Antibody Fv variants against a YceI family protein

The target is a YceI family protein from Betaproteobacteria, or possibly one domain of it. Its sequence is: MQLKTKATVLGARHFNDVVDGTKHDFTKIHVVMPVSTNSGAEVGFNTQTINFGTAAEFEKLKNLPFPVEAELDIELTTKGMVCHGFKHIGKAELKVAA

The site combines the target's N-terminal strand with nearby strands and loops. The binder is an antibody Fv that starts as: VH: EVQLVQSGAEVKKPGSSVKVSCKASGYNFRSGGISWVRQAPGQGLEWMGEIVPIYDHIYYAQKFQGRVTITADESTSTAYMELSSLRSEDTAVYYCARLIFEIFALLYWGQGTLVTVSS VL: NFMLTQPHSVSESPGKTVTISCTRSSGSIEDDGVQWYQQRPGSAPTTVIYRDDERPSGVPDRFSGSIDSSSNSASLTISGLKTEDEADYYCQSLDSSQNSRVFGGGTKLTVL

Modelled complex:
């Protein structure tokens, strides 16, 4: 299921290596998630680490002034979220969720 | 325990609208979503759409685009599905199911609401 | 747009094992995943498998799911069949291009 949304992104990491005969080649972004305010079970910020292409995608991100506001193209799957597009909007300020 | 309790059966005339409610209990509605699935007599399951409140986003099946409206009231943990311009072919049991956002899967189902469209 | 094809009906004796297939016509069932629902006569559906092979709490371990990527299909396997397993079974997969959920036509399981 495809979703386009604005989100605060705290940072990114990449990895491109072979571990125990398995090739790993990825970039991950650290995205601030909305917090449910009416359950009483959550406070502060919640985050998820989302796949964003191969390690090569990290070059697009490494010099950004994190935390940033970005428009993300996300695919919601039964196995988690995958980011297919990242558009830097601006610098972000972290705010307590309402 | 998570429960989904739907509004009672309805009999409607062609051309009217119906609004079915689905109340979630024992769980914060915003942390997941509600999917709507119908089943005509003797037929299989048909997906209508779903709401993902945490992203303020609604998905509609193409077949129902323009006739179905899905909404939610977070203060009462209740989702609504409204189907307009009813036809006899809309006679079905309408189910809500809880969408678990982290796995994007339907795990808990309401009891169903029979909507009968007859003149 | 794709279809999920299930056999119309299957039957087997109590204590035996049955497998219900679900074949996806296009795209990748492995990438989009599959869920399985049980519907007893006159009842609402219940989820017996999600994420291809995981069971919700309360579903017996005699229910199992699997994916065969080479045939683009999923299977629901029920071992140690009980008369209470007599129901309709539906598979469901995501259609990411249409932002929708697609159900199979359903399989009626008869336990003889």
């Amino acid at each position: 299921m495809q979703l386009k949304t604005k989100a605060t992104v705290l940072g990114a990491r990449h990895f491109n290596d072979v571990v125990d005969g398995t090739k790993h080649d990825f970039t991950k972004i650290h995205v601030v998630m909305p917090v449910s305010t009416n359950s009483g079970a959550e406070v502060g910020f919640n985050t998820q680490t989302i796949n964003f292409g191969t390690a090569a995608e990290f070059e697009k991100l490494k010099n950004l002034p994190f935390p940033v506001e970005a428009e993300l193209d996300i695919e919601l799957t039964t196995k988690g979220m995958v980011c297919h597009g990242f558009k830097h909007i601006g610098k972000a300020e972290l705010k307590v969720a309402a | 325990e998570v429960q989904l309790v739907q509004s009672g059966a309805e009999v409607k005339k062609p051309g009217s609208s119906v609004k079915v409610s689905c109340k979630a209990s024992g769980y914060n509605f915003r942390s997941g979503g509600i999917s709507w699935v119908r089943q005509a007599p003797g037929q299989g399951l048909e997906w209508m759409g779903e709401i993902v409140p945490i992203y303020d986003h609604i998905y509609y099946a193409q077949k129902f685009q323009g006739r179905v409206t899905i909404t939610a009231d977070e203060s009462t943990s209740t989702a609504y599905m409204e189907l307009s311009s009813l036809r006899s072919e809309d006679t079905a049991v309408y189910y809500c199911a809880r969408l678990i956002f982290e796995i994007f899967a339907l795990l808990y189902w309401g009891q169903g609401t029979l909507v009968t469209v007859s003149s | 747009n794709f279809m999920l094809t299930q056999p119309h009906s299957v039957s087997e004796s109590p204590g035996k094992t049955v497998t219900i297939s679900c074949t996806r016509s296009s795209g990748s069932i492995e990438d989009d995943g599959v869920q399985w629902y049980q519907q007893r006569p006159g009842s609402a559906p219940t989820t017996v498998i999600y994420r291809d092979d995981e069971r919700p709490s309360g579903v017996p371990d005699r229910f199992s799911g699997s994916i065969d990527s080479s045939s683009n299909s999923a299977s629901l396997t029920i071992s140690g069949l009980k008369t209470e397993d007599e129901a309709d079974y539906y598979c469901q997969s995501l259609d990411s291009s249409q932002n929708s959920r697609v159900f199979g036509g359903g399989t009626k399981l008869t336990v003889l």

Every structure and outcome here is computed, and none rests on a binding measurement. Numbering runs sequentially along each chain and follows no antibody scheme. Each variant is made from the incumbent, the best design so far, and compared with it.

The first variant is heavy-chain Y55L+Y59W, in CDR-H2. Heavy-chain Y55 rests on target L3, T5 and P34, while Y59 covers target M1 and Q2 and hydrogen-bonds to the Q2 backbone. Predicted engagement is comparable to the incumbent's, so the starting design stays. Both new residues reach target L3 and L76, and the tryptophan keeps the backbone bond, suggesting an even exchange of packing.

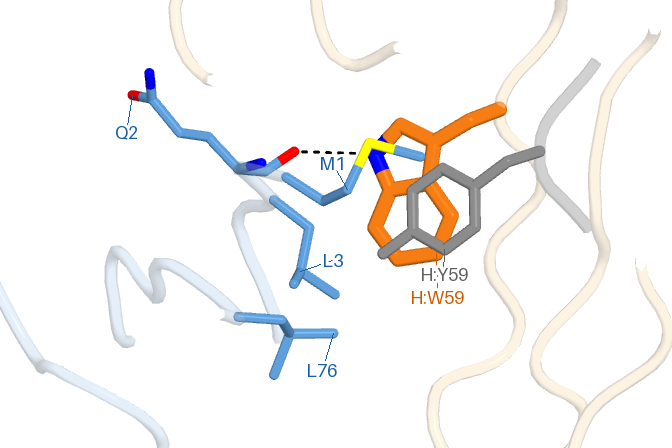
Heavy-chain Y59W is shown with the old side chain gray, the new one orange, and target M1, Q2, L3 and L76 blue. Here and below, any dashes link polar atoms that lie close in one sampled model; a bond that most other predictions lack is treated as absent in the text.

Heavy-chain I54R+F104W changes an isoleucine lying against target P34 and a CDR-H3 phenylalanine touching target M1 and L76. The computed binding call is a loss. The variant cannot be placed reliably, so contacts offer no explanation, though charge or extra bulk may suit these nonpolar surfaces poorly.

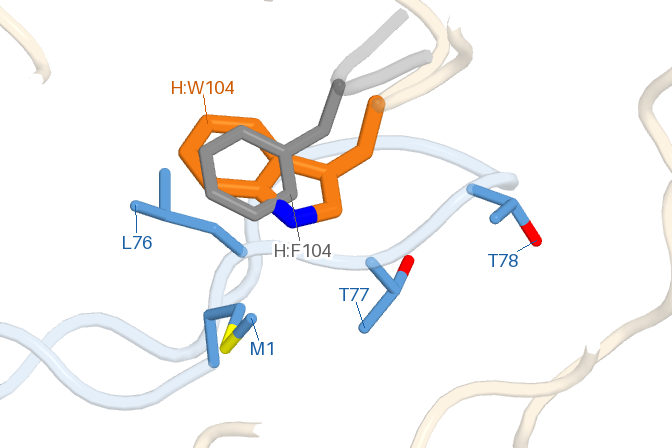
Heavy-chain F104W appears with target M1, L76, T77 and T78.

In heavy-chain N28V+E50L, the original asparagine hydrogen-bonds to target S36 and touches S39, and the glutamate lies against target M1. There is reason to expect weaker binding. The modelled pose is uncertain. Valine cannot make asparagine's side-chain hydrogen bonds, but either mutation could be responsible.

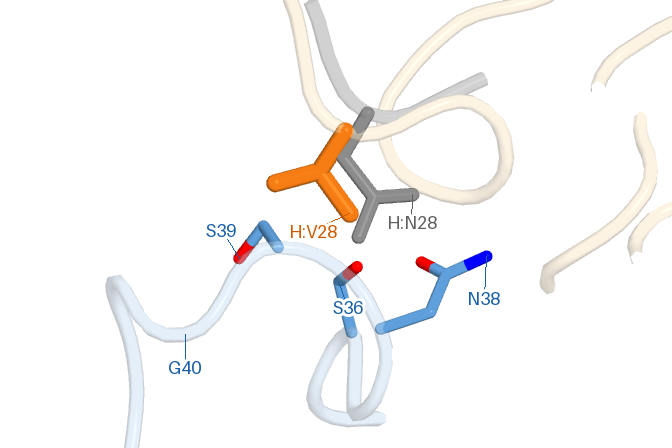
Heavy-chain N28V is laid onto the incumbent's pose beside target S36, N38, S39 and G40.

Heavy-chain R30F+F104M replaces a CDR-H1 arginine that grazes target S36 and the phenylalanine on target M1 and L76. The change seems to help predicted binding greatly, and this variant becomes the incumbent. Heavy-chain F30 meets target P34, and M104 adds target T77 to the old contacts, perhaps because flexible methionine follows the surface better than a ring. Light-chain D32 also loses its close approach to the similarly charged target E75. Neither mutation can take sole credit.

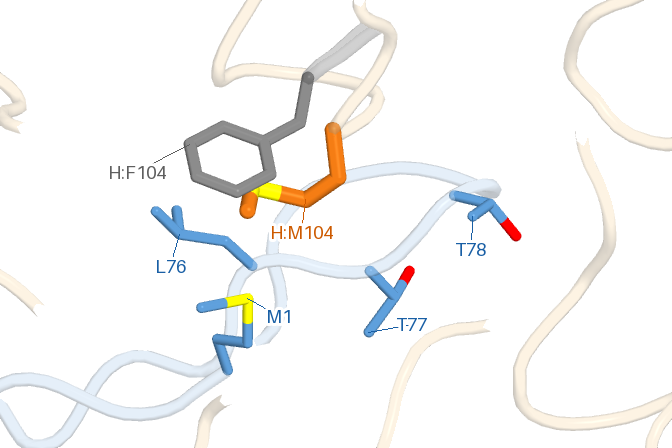
Heavy-chain F104M appears with target M1, L76, T77 and T78.

Heavy-chain Y59M+M104V alters the tyrosine now spanning target M1, Q2 and L3 and the methionine on target M1, L76 and T77. The pair is expected to weaken the complex greatly. No dependable pose emerges, so lost aromatic packing and valine's shorter reach are only possible causes.

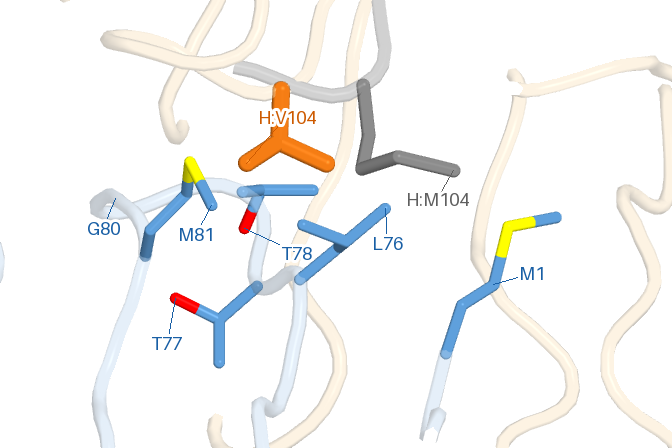
Heavy-chain M104V appears with target M1, L76, T77, T78, G80 and M81.

Heavy-chain F30N removes the ring resting on target P34. Modelled engagement is about the same, and the incumbent stays. The asparagine makes no lasting contact, so the ring appears dispensable at this stage. The earlier gain may owe more to heavy-chain M104 or to removing the arginine.

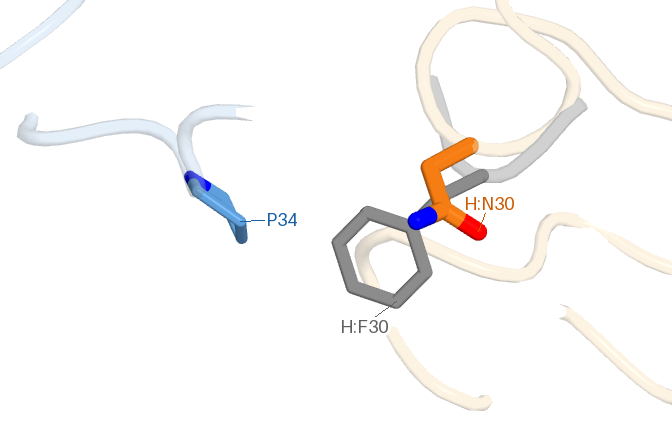
Heavy-chain F30N appears with target P34.

Heavy-chain Y55F takes the hydroxyl off a ring that now sits among target L3, T5, M33, I74 and M81. The computed call is a large gain, making this the incumbent. The phenylalanine trades target M33 for I50, and its backbone hydrogen-bonds to target T5. Heavy-chain N28 also gains bonds to the target backbone at P34 and S36. This mostly nonpolar pocket probably prefers a ring with no hydroxyl to strip of water.

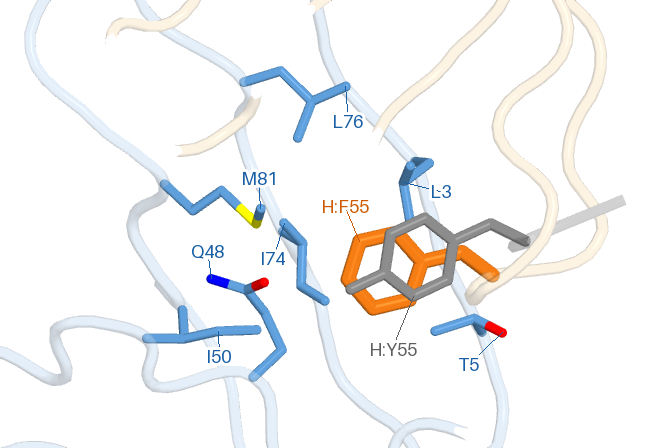
Heavy-chain Y55F appears with target L3, T5, I50, I74 and M81.

Heavy-chain S31D+L107A changes a serine touching target M33 and a CDR-H3 leucine with no persistent target contact. There is reason to expect stronger binding, and both mutations carry forward. The aspartate stays on target M33 and hydrogen-bonds to Q48, while light-chain R101 comes to touch target M1. Pairing a carboxylate with an amide plausibly helps, although the alanine, still out of contact, could act indirectly.

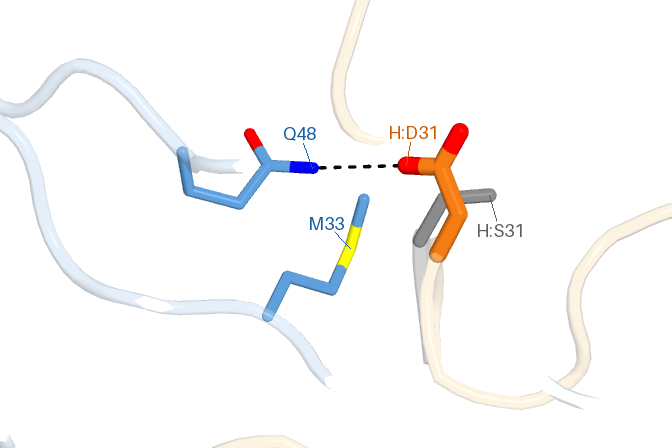
Heavy-chain S31D appears with target M33 and Q48.

Heavy-chain N28S+F30R alters two CDR-H1 residues. The asparagine now bonds to target E42 and the backbone of P34 and S36 and touches V35, and the phenylalanine lies along target M33 through S36. The change seems to hurt predicted binding badly. Serine bonds only to target S36, arginine touches only P34, and heavy-chain D31 loses target M33 and Q48, suggesting that the whole loop loosens.

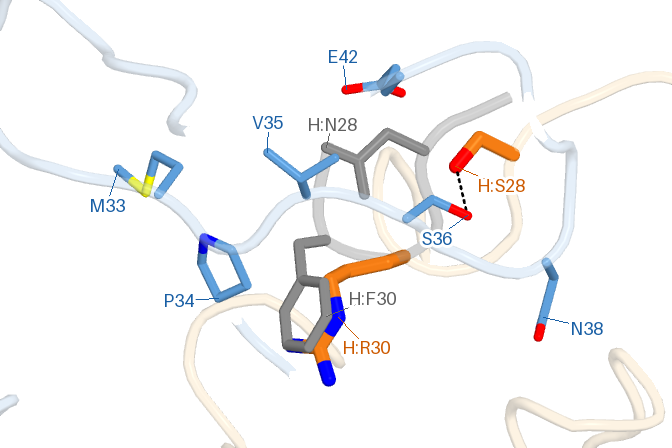
Heavy-chain N28S+F30R appears with target M33 through S36, N38 and E42.

Heavy-chain F29N+F30I replaces a phenylalanine whose backbone bonds to target S36 and its neighbor along target M33 through S36. A much weaker complex is expected. The asparagine touches target S36 and bonds to E42, but the isoleucine holds no contact and heavy-chain N28 loses its bonds to the target backbone. Either ring may help position the loop.

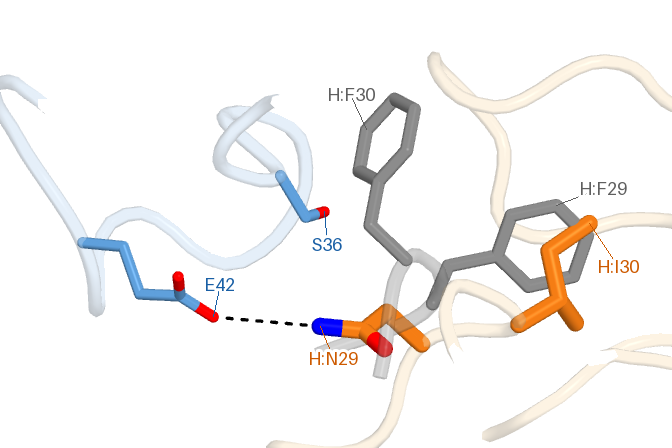
Heavy-chain F29N+F30I appears with target S36 and E42, with the incumbent laid onto the variant's pose.

Heavy-chain F30I+F55R changes the ring along target M33 through S36 and the ring among target L3, T5, I50, I74 and M81. Predicted engagement is sharply reduced. The binder shifts, the isoleucine again finds no stable partner, and the arginine lies against target K6, bonding to its backbone. Its charge is probably unwelcome in the nonpolar pocket.

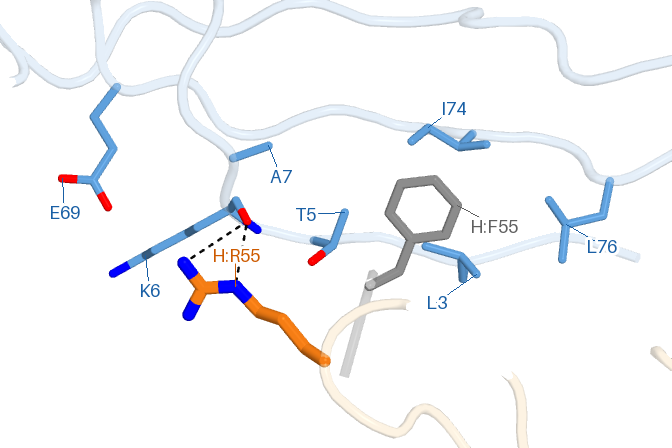
Heavy-chain F55R appears with target L3, T5, K6, I74 and L76.

Heavy-chain Y59N replaces a tyrosine that covers target M1, Q2, L3 and L76 and bonds to the backbone of M1 and Q2. The computed call is a large loss. Asparagine merely brushes target M1. Since tryptophan is tolerated in the first variant, this position probably needs a large aromatic surface as well as hydrogen-bonding ability.

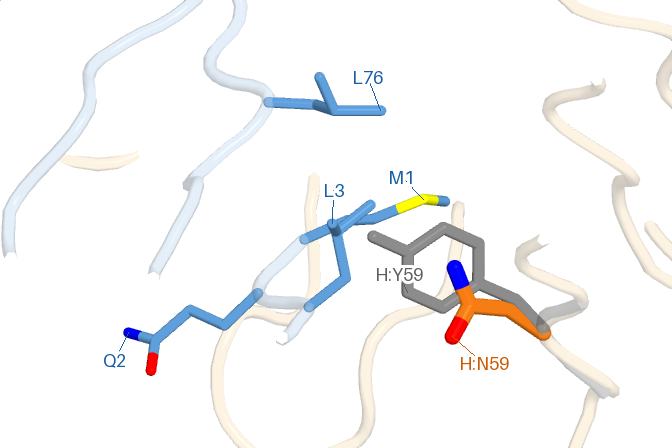
Heavy-chain Y59N appears with target M1, Q2, L3 and L76.

Light-chain R101A shortens a CDR-L3 arginine lying against target M1. There is reason to expect far weaker binding. Alanine loses that contact, and heavy-chain F55 loses target I50 and its bond to T5. The long side chain may therefore help seat the Fv as a whole.

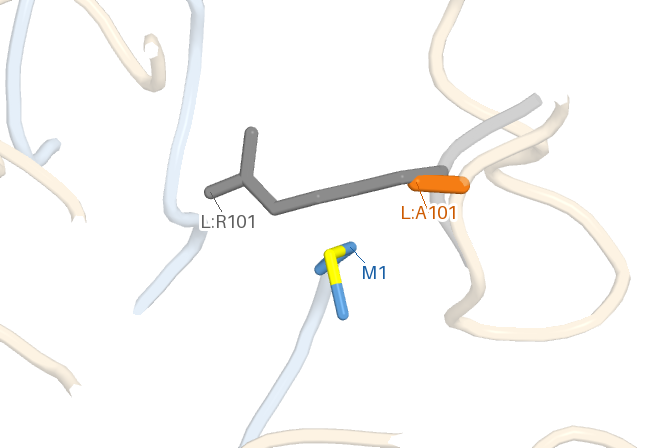
Light-chain R101A appears with target M1.

Heavy-chain N28S+F30S replaces the asparagine bonded to target P34, S36 and E42 and the ring along target M33 through S36. In the prediction, this seems to hurt greatly. The serines only skim target E42 and P34, respectively, and heavy-chain F29 and D31 lose their hydrogen bonds to the target. The pair is likely too small to hold the loop in place.

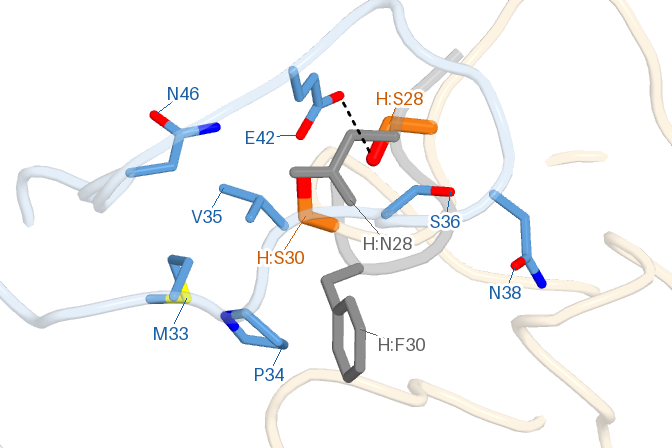
Heavy-chain N28S+F30S appears with target M33 through S36, N38, E42 and N46.

Heavy-chain N28S+F101W changes that same bonding asparagine and a CDR-H3 phenylalanine on target Q48 and M81. The complex is expected to be much weaker. The pose moves, leaving serine scarcely touching target E42 and tryptophan on target L76 and M81. Every variant containing N28S fares poorly, which suggests that its lost bonds matter, though none tests it alone.

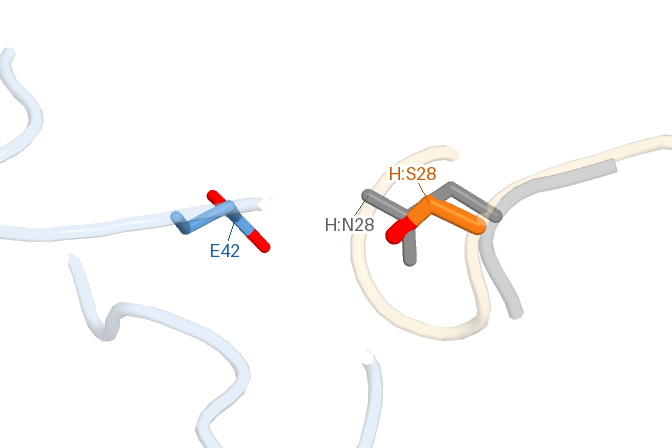
Heavy-chain N28S appears with target E42, with the incumbent laid onto the variant's pose.

Heavy-chain Y27R+I54L changes a tyrosine grazing target S36 and S39 and an isoleucine now on target M33 and Q48. Modelled engagement is comparable, so neither mutation is kept. Leucine preserves both contacts and arginine makes no lasting one, consistent with a conservative swap alongside a peripheral one.

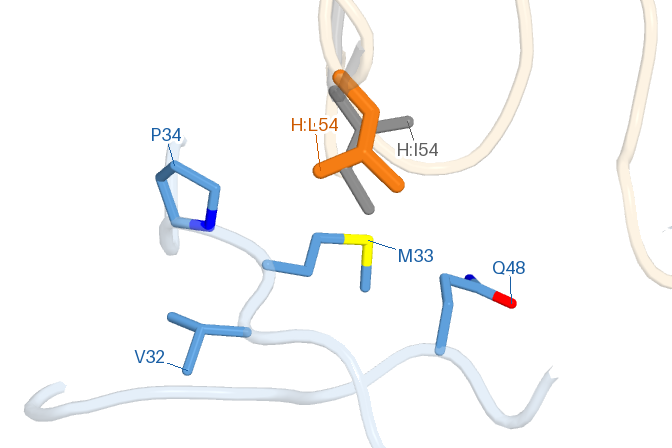
Heavy-chain I54L appears with target V32, M33, P34 and Q48.

Heavy-chain Y27S+F101L replaces the tyrosine near target S36 and S39 and the phenylalanine on target Q48 and M81. The computed call is a loss. Serine has no settled contact, leucine keeps only target M81, and heavy-chain N28 loses its bonds to the target backbone. Reduced packing or a disturbed CDR-H1 could explain this.

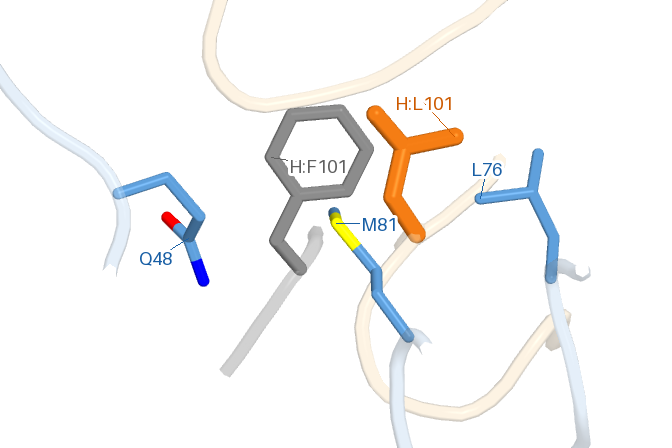
Heavy-chain F101L appears with target Q48, L76 and M81.

The best design overall carries heavy-chain R30F+S31D+Y55F+F104M+L107A. It is predicted to bind far better than the start, and its interface is modelled with confidence. Its sequence is: VH: EVQLVQSGAEVKKPGSSVKVSCKASGYNFFDGGISWVRQAPGQGLEWMGEIVPIFDHIYYAQKFQGRVTITADESTSTAYMELSSLRSEDTAVYYCARLIFEIMALAYWGQGTLVTVSS VL: NFMLTQPHSVSESPGKTVTISCTRSSGSIEDDGVQWYQQRPGSAPTTVIYRDDERPSGVPDRFSGSIDSSSNSASLTISGLKTEDEADYYCQSLDSSQNSRVFGGGTKLTVL

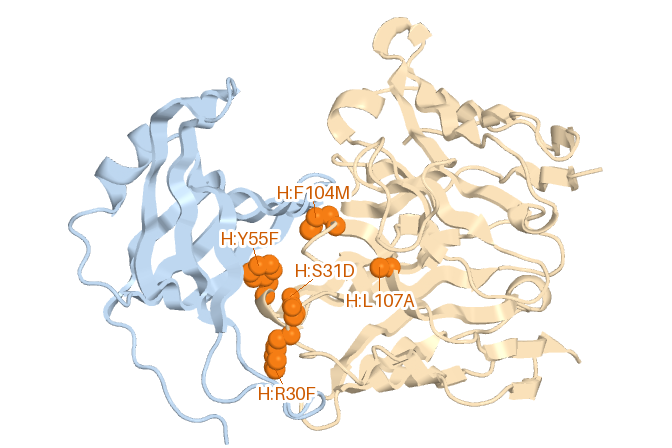
The final complex shows the target in pale blue, the binder in pale orange and the mutated side chains as orange spheres.

The predictions favor a binder that covers the target's nonpolar strands and hydrogen-bonds to its exposed backbone. Single mutations give the clearest support to heavy-chain F55, a plain aromatic ring among target L3, I50, I74 and M81; heavy-chain Y59, a hydrogen-bonding aromatic at the target's N-terminus; and light-chain R101, a long side chain against target M1.

Paired mutations point less directly to an amide at heavy-chain 28 for the target backbone at P34 and S36, an aspartate at heavy-chain 31 for target Q48, and heavy-chain F101 and flexible M104 around target M81. Heavy-chain F30 appears to matter once it lies along target M33 through S36. The predictions allow some freedom at heavy-chain 27 and 54, but argue against charge in the heavy-chain 55 pocket, short replacements at heavy-chain 59 or light-chain 101, and combinations that pull CDR-H1 away from the target.